Mutating a minibinder against a Bacteroidales RloB domain-containing protein

The target is an RloB domain-containing protein from Bacteroidales.

Target sequence: MRKARKNTVTRQVIHIVGEGLTELFYFSHLKKILGYRYSISPRLFENNSIEKIEKKIKELLDEDVFVICVFDADVSRRSDAENKKMVSFKKKYENNANVILCDSLQSIEYWFLLHFEDTCRHFQDSAATERALKQYLPTYDKTRKYLEKDKWVKEMLAGSKMDKACELAEKYKGRDSYSEIYKAIKKVSESLQ

Starting binder sequence: QSESESEDEESAQRFLEFLRDIGFNPDDPEDREILIDFLRRLEAKSGDEDERAFIRRVLAMLQ

The predicted pose of the binder on its target:
């Protein structure tokens, strides 16, 4: 069985599916700064219809790509029906060898916060998470004008911040705030080889 | 053109280049339709007139 070196010749393409501008800019900057190899497949600003997310996953799997789906989990907290759909969706894909689901509660800003702060405390909503992030990135803003610059990503990559964020995210799996994005980072780091 | 209009056009062009870099091809009619729909939704949700004006400029470049 060829495990590592020959797989670089037949390496499966990684697609990151994001929900909005924040994810698209983050992973675009990350790719350019670190030299990661993946494609970004935007799911354009459709709210969190699990059916539309799953349709995109199936389309990409038909193209024989590895799919990393990044999304905010705060929406599943709006109703029991949405929560049940989310739980069922995650269970459906938890053992799929070609899919990693990387949600963050309340939002991706918690993943960013872990680069600066060791915490798993409860946040009321994504706005509270964003306010906490602003203690470290005072001008952070979810607008195109801010996100298109790469300085905020470079600040998160300074020193060993992202390695630490991955450790914390894994440590705090299943807590009141969590992010599965460390799984994406682990997977795409393999693509450097 | 005025300096302000030239800067707005450059910013809109850089944003289109970003979208191309992440896998949208504005020259492909299917991708362009998706981008137009995305930008119209983004414009509708924006409370910032400067951002809405920017989005309209990008939309004009796509149409």
């Amino acid at each position: 069985m060829r495990k590592a070196r020959k797989n670089t010749v037949t390496r499966q393409v990684i697609h990151i599916v994001g929900e909005g501008l924040t994810e698209l800019f983050y992973f675009s900057h990350l790719k350019k700064i670190l030299g990661y190899r993946y494609s970004i497949s935007p799911r354009l600003f459709e709210n969190n219809s699990i059916e539309k997310i799953e349709k995109k996953i199936k389309e990409l799997l038909d193209e024989d790509v590895f799919v990393i789906c990044v999304f905010d989990a705060d929406v599943s907290r709006r109703s029991d029906a949405e929560n049940k759909k989310m739980v069922s969706f995650k269970k459906k894909y938890e053992n799929n060898a070609n899919v990693i689901l990387c949600d963050s509660l309340q939002s991706i800003e918690y993943w960013f916060l872990l680069h600066f702060e060791d915490t798993c405390r409860h946040f009321q909503d994504s706005a509270a998470t964003e306010r906490a992030l602003k203690q470290y990135l005072p001008t952070y803003d979810k607008t195109r004008k801010y996100l298109e610059k790469d300085k905020w990503v470079k600040e998160m990559l300074a020193g060993s911040k992202m390695d630490k964020a991955c450790e914390l995210a894994e440590k705090y799996k299943g807590r009141d705030s969590y992010s599965e994005i460390y799984k994406a980072i682990k997977k795409v780091s393999e693509s450097l080889q | 053109q005025s300096e302000s209009e030239s800067e707005d056009e450059e910013s809109a062009q850089r944003f289109l280049e970003f979208l191309r870099d992440i896998g949208f091809n504005p020259d492909d009619p299917e991708d362009r339709e998706i981008l137009i729909d995305f930008l119209r939704r983004l414009e509708a949700k924006s409370g910032d007139e400067d951002e809405r004006a920017f989005i309209r400029r990008v939309l004009a470049m796509l149409q």

All structures and binding effects described here are computed predictions, not experimental findings.

The first trial is E51→R, in the binder's third helix, where the glutamate forms a salt bridge with the target's R144. With this mutation, predicted affinity falls. The variant cannot be placed reliably on the target, probably because an attraction to R144 has become a repulsion.

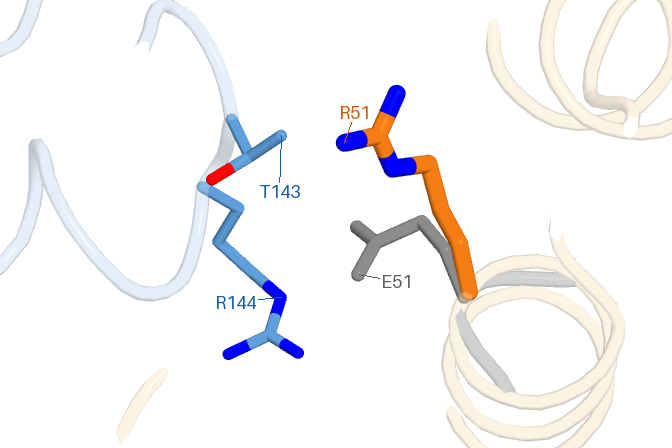
E51→R, laid onto the earlier design's pose near T143 and R144, with the old side chain gray, the new one orange and target residues blue. Each close-up shows one of several predicted models, with close polar atoms joined by dashes; the text follows the consensus of the predictions, so the two can differ.

D8→I changes a first-helix residue with no lasting target contact. It is predicted to improve binding and is carried forward. Isoleucine makes no lasting contact either, but the binder repositions: its E3 gains a salt bridge and its S11 a hydrogen bond to the target's R144, while its F15 leaves that arginine and its R14 comes close. The benefit appears indirect.

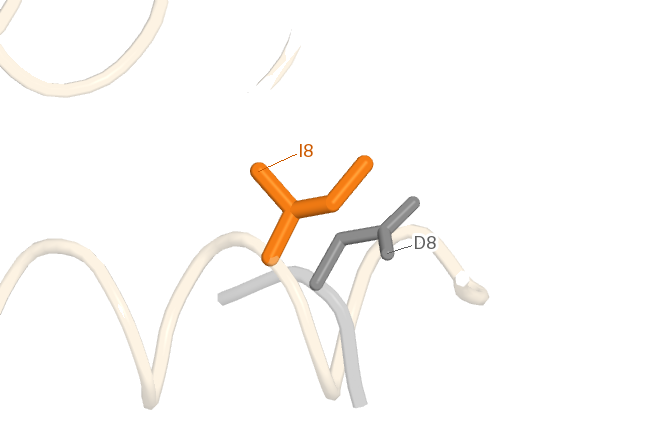
D8→I, with no target residue near enough to draw.

F38→N replaces a second-helix ring that rests against the target's L21 and L44. The mutation is predicted to be detrimental to binding. Asparagine touches the target's F45 instead, and the lost leucine contacts may contribute to the decline.

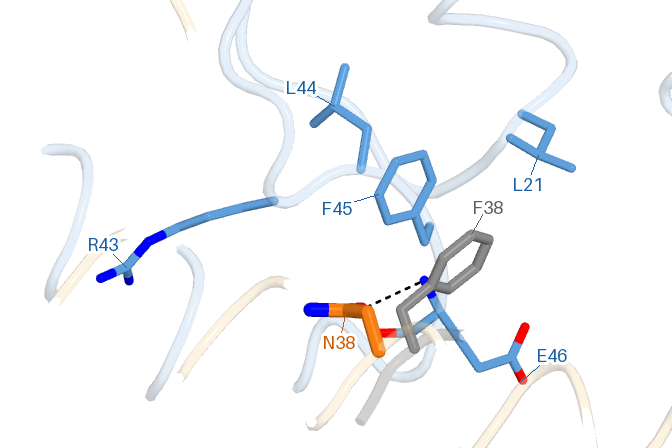
F38→N beside the target's L21, R43, L44, F45 and E46.

F38→Y adds a hydroxyl to that same ring. The variant is likely to bind about as well as the best design so far and is not kept. Tyrosine meets the target's L21, F45 and E46, while the binder's E3 and E51 each lose a contact with R144. Gains and losses may cancel.

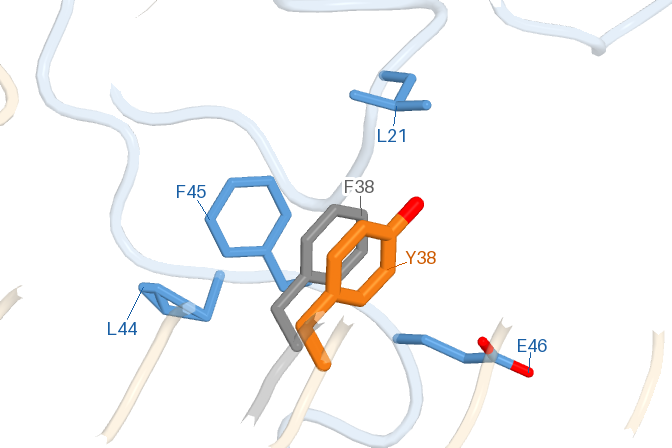
F38→Y beside the target's L21, L44, F45 and E46.

E51→F removes a glutamate that now lies against the target's T143 and R144, bridges to the R144 charge and hydrogen-bonds to the backbone of R144 and K145. The variant loses predicted affinity. The binder moves, its new ring meeting the target's L21 and its D21 pairing with the target's K32. These contacts apparently cannot replace the carboxylate's bonds.

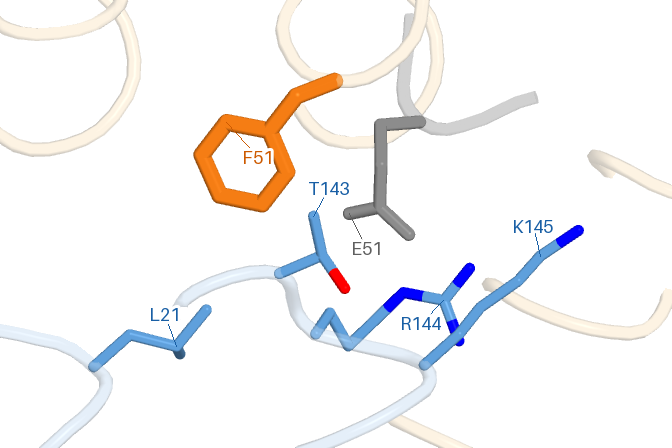
E51→F with the target's L21, T143, R144 and K145.

F38→L puts an aliphatic side chain in place of the ring touching the target's L21 and L44. In predicted binding, this is a large step backward. No dependable bound arrangement emerges, which suggests that hydrophobicity alone is not enough here.

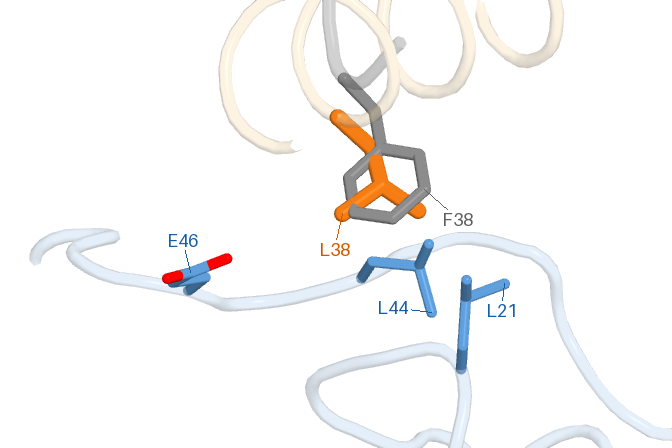
F38→L near the target's L21, L44 and E46.

E51→D shortens the side chain that engages the target's T143, R144 and K145. Modelled affinity drops. Aspartate keeps the R144 salt bridge but not the backbone hydrogen bonds, and the binder shifts, drawing its F15 off the target's L21. Reach seems to matter as well as charge.

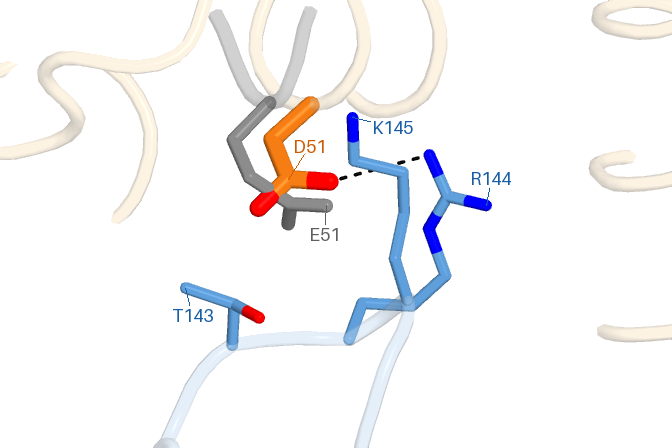
E51→D with the target's T143, R144 and K145.

S11→W replaces the first-helix serine that hydrogen-bonds to the target's R144. It is predicted to make a far poorer binder, with no convincing fit to the target. The indole probably crowds a spot suited to a small polar group.

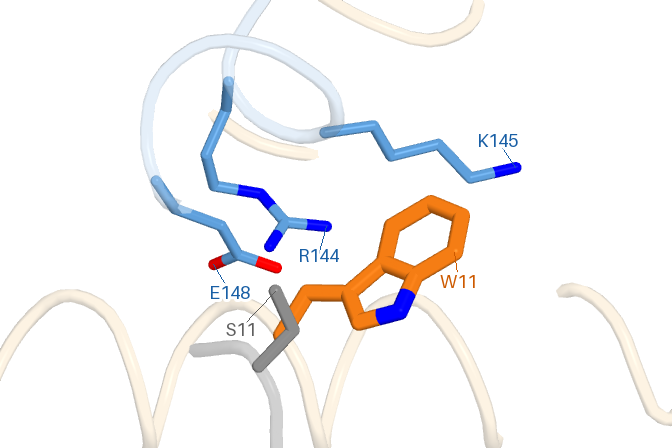
S11→W near the target's R144, K145 and E148.

L19→Q alters a first-helix leucine that has no persistent target contact. The mutation is predicted to be highly detrimental, and the complex becomes uncertain. Contacts do not explain this, though the leucine may support the binder's own hydrophobic core.

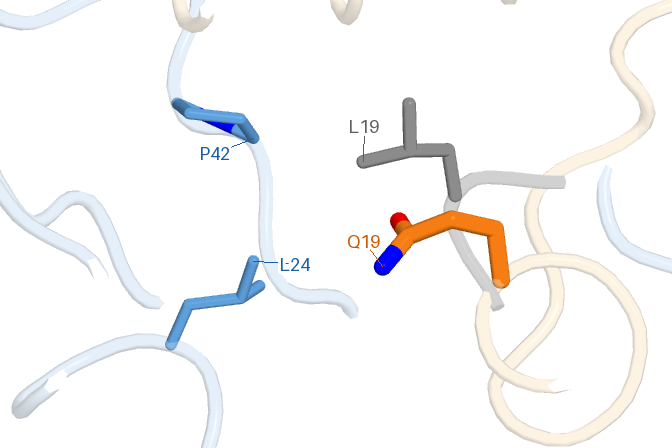
L19→Q near the target's L24 and P42.

F24→K changes a binder loop residue lying against the target's P42. The variant is likely to bind about as avidly as the best design so far, which stays in place. Lysine touches the target's S41 and P42, and a shift gives the binder's F38 and R41 added contacts. An aromatic ring seems unnecessary here.

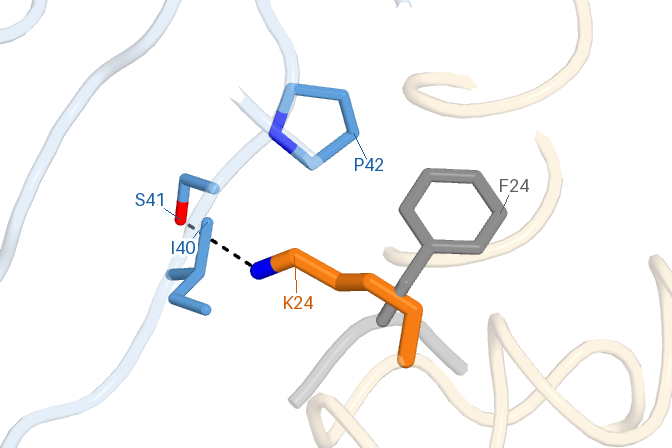
F24→K beside the target's I40, S41 and P42.

E3→H, near the binder's N-terminus, replaces a glutamate that pairs with the target's R144 and touches K145. The variant is predicted to lose affinity. Histidine only grazes K145, and the binder's E51 loses its T143 contact and its hydrogen bond to the R144 backbone. A mostly neutral side chain probably holds this basic patch less well.

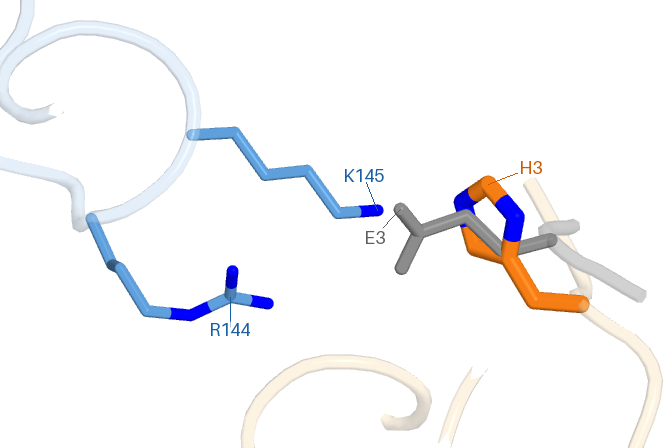
E3→H with the target's R144 and K145.

F54→W enlarges a third-helix ring lying against the target's R144. In predicted binding it improves on the best design so far, and it is retained. Tryptophan touches both R144 and the target's L21. The binder's R14 moves away from the like charge of R144, although its E51 loses the salt bridge there. The wider ring plausibly helps by spanning the leucine and the arginine.

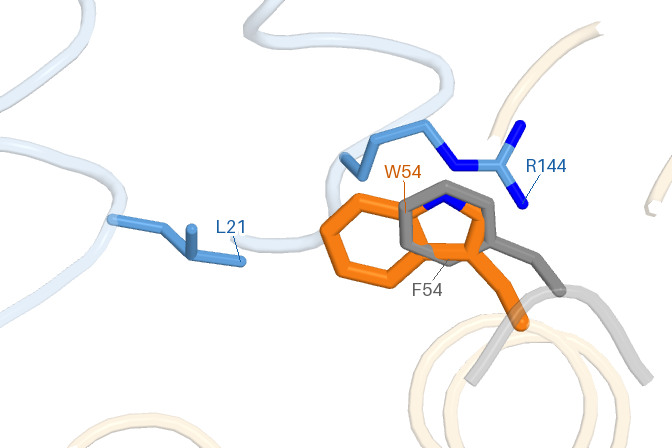
F54→W with the target's L21 and R144.

E51→S trims a glutamate that still touches the target's T143 and hydrogen-bonds to the R144 backbone. Predicted affinity falls sharply. Serine holds no lasting contact, and the binder's W54 loses the target's L21. Even without its salt bridge, the glutamate appears to anchor this helix.

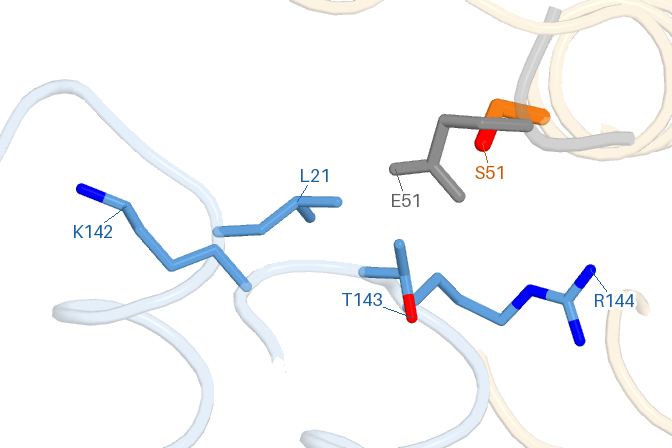
E51→S near the target's L21, K142, T143 and R144.

F38→G removes a side chain that now contacts the target's G20, L21, P42 and L44. Predicted binding is essentially unchanged, and the mutation is not adopted. Glycine just brushes the target's L44 and F45, while the binder's K45 gains a salt bridge to the target's E46, perhaps compensating. Contacts do not explain why glycine is tolerated when asparagine and leucine, tried on an earlier design, are not.

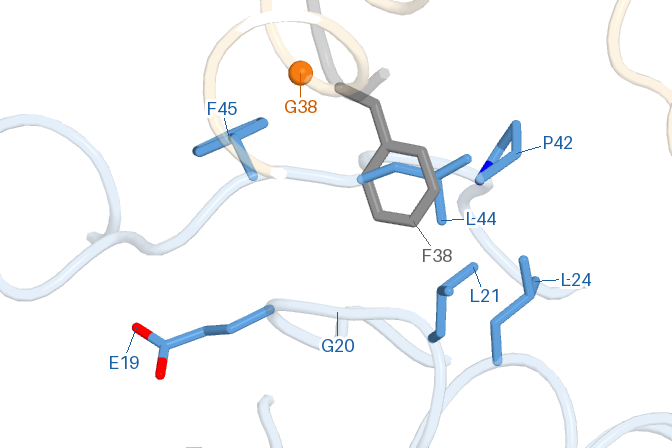
F38→G among the target's E19, G20, L21, L24, P42, L44 and F45.

F15→R replaces a first-helix ring nestled against the target's L21, L24 and F25. The mutation is predicted to be severely detrimental, leaving no credible binding position. Burying a charge against this nonpolar patch is probably costly.

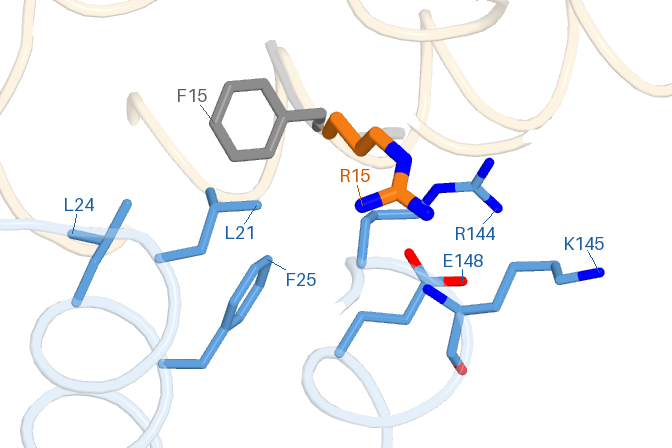
F15→R, laid onto the earlier design's pose near the target's L21, L24, F25, R144, K145 and E148.

E51→K reverses the charge of the residue holding the target's T143 and R144 backbone. The variant is likely to bind far less avidly than the best design so far, and its placement is unresolved. Lysine cannot accept a backbone hydrogen bond and, like arginine, presumably repels R144.

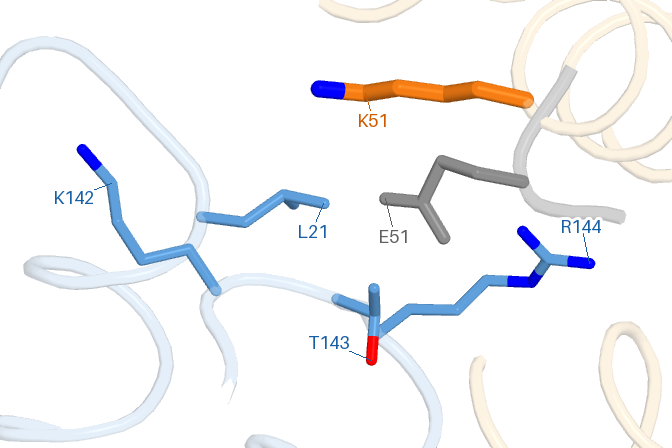
E51→K near the target's L21, K142, T143 and R144.

F18→M exchanges a first-helix ring that contacts the target's L24, F25 and S28. The variant gains substantially in predicted affinity and becomes the best design so far. Methionine keeps the same partners, while the binder's L19 reaches the target's L24 and its I22 reaches S28. The flexible side chain may let the helix settle closer, outweighing a new approach of the binder's E3 to the target's like-charged E148.

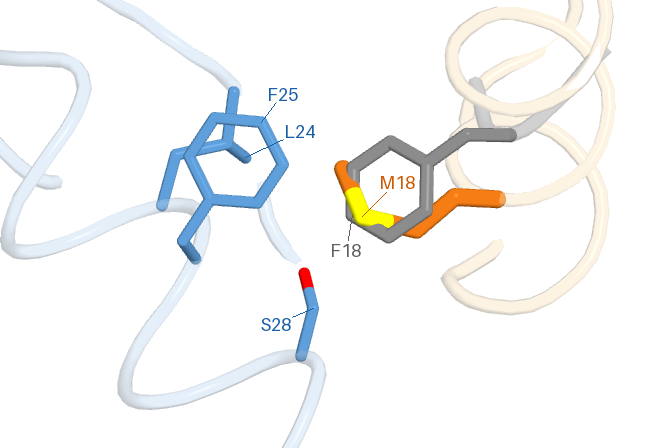
F18→M with the target's L24, F25 and S28.

F24→Q replaces the binder loop's ring, now against the target's S41 and P42. In predicted binding it is neither a gain nor a loss, and it is not kept. Glutamine touches P42 and hydrogen-bonds to the backbone of the target's I40, while the binder's L19 loses the target's L24. As with lysine, a long polar side chain seems an even trade.

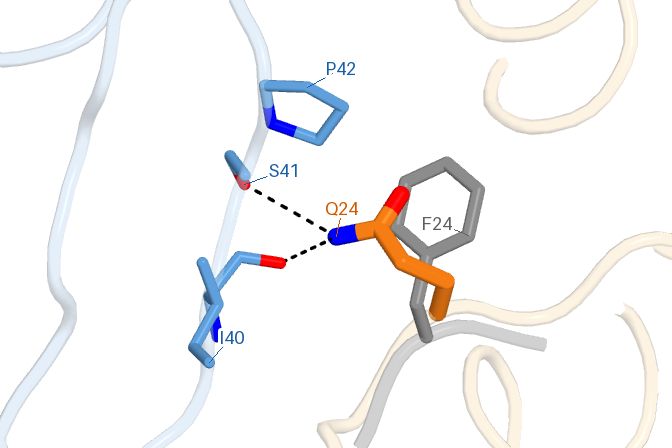
F24→Q beside the target's I40, S41 and P42.

The best design overall carries D8→I, F54→W and F18→M. It is predicted to bind far better than the starting design, with a confidently modelled interface.

Final binder sequence: QSESESEIEESAQRFLEMLRDIGFNPDDPEDREILIDFLRRLEAKSGDEDERAWIRRVLAMLQ

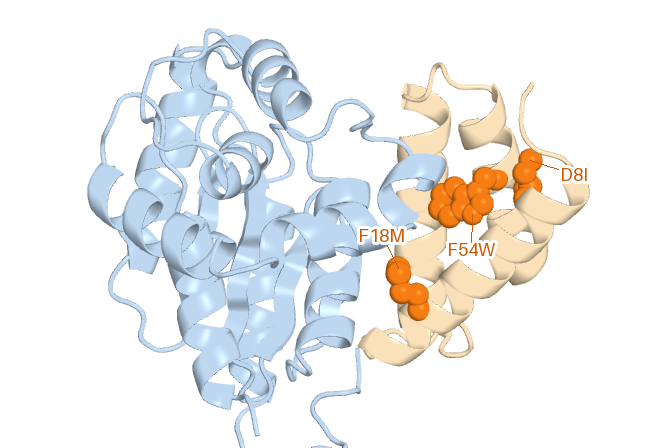
The final complex, with the target pale blue, the binder pale orange and the side chains that differ from the start as orange spheres.

The predictions favor nonpolar side chains against the target's helical patch of L21, L24 and F25: on the binder, phenylalanine rather than arginine at 15, methionine rather than phenylalanine at 18, and tryptophan at 54, between the target's L21 and R144. Around the target's R144 and K145, they favor glutamate at binder positions 3 and 51 and a small hydrogen-bonding serine at 11. Position 51 appears to need both charge and reach, since every replacement tried fares worse.

They also favor isoleucine over aspartate at binder position 8 and leucine over glutamine at 19, probably for largely indirect reasons. Position 24 accepts lysine or glutamine, while 38 tolerates tyrosine or glycine but not asparagine or leucine. The main changes they warn against are positive charge or shortening at 51, bulk at 11, and charged or polar replacements at 15 and 19.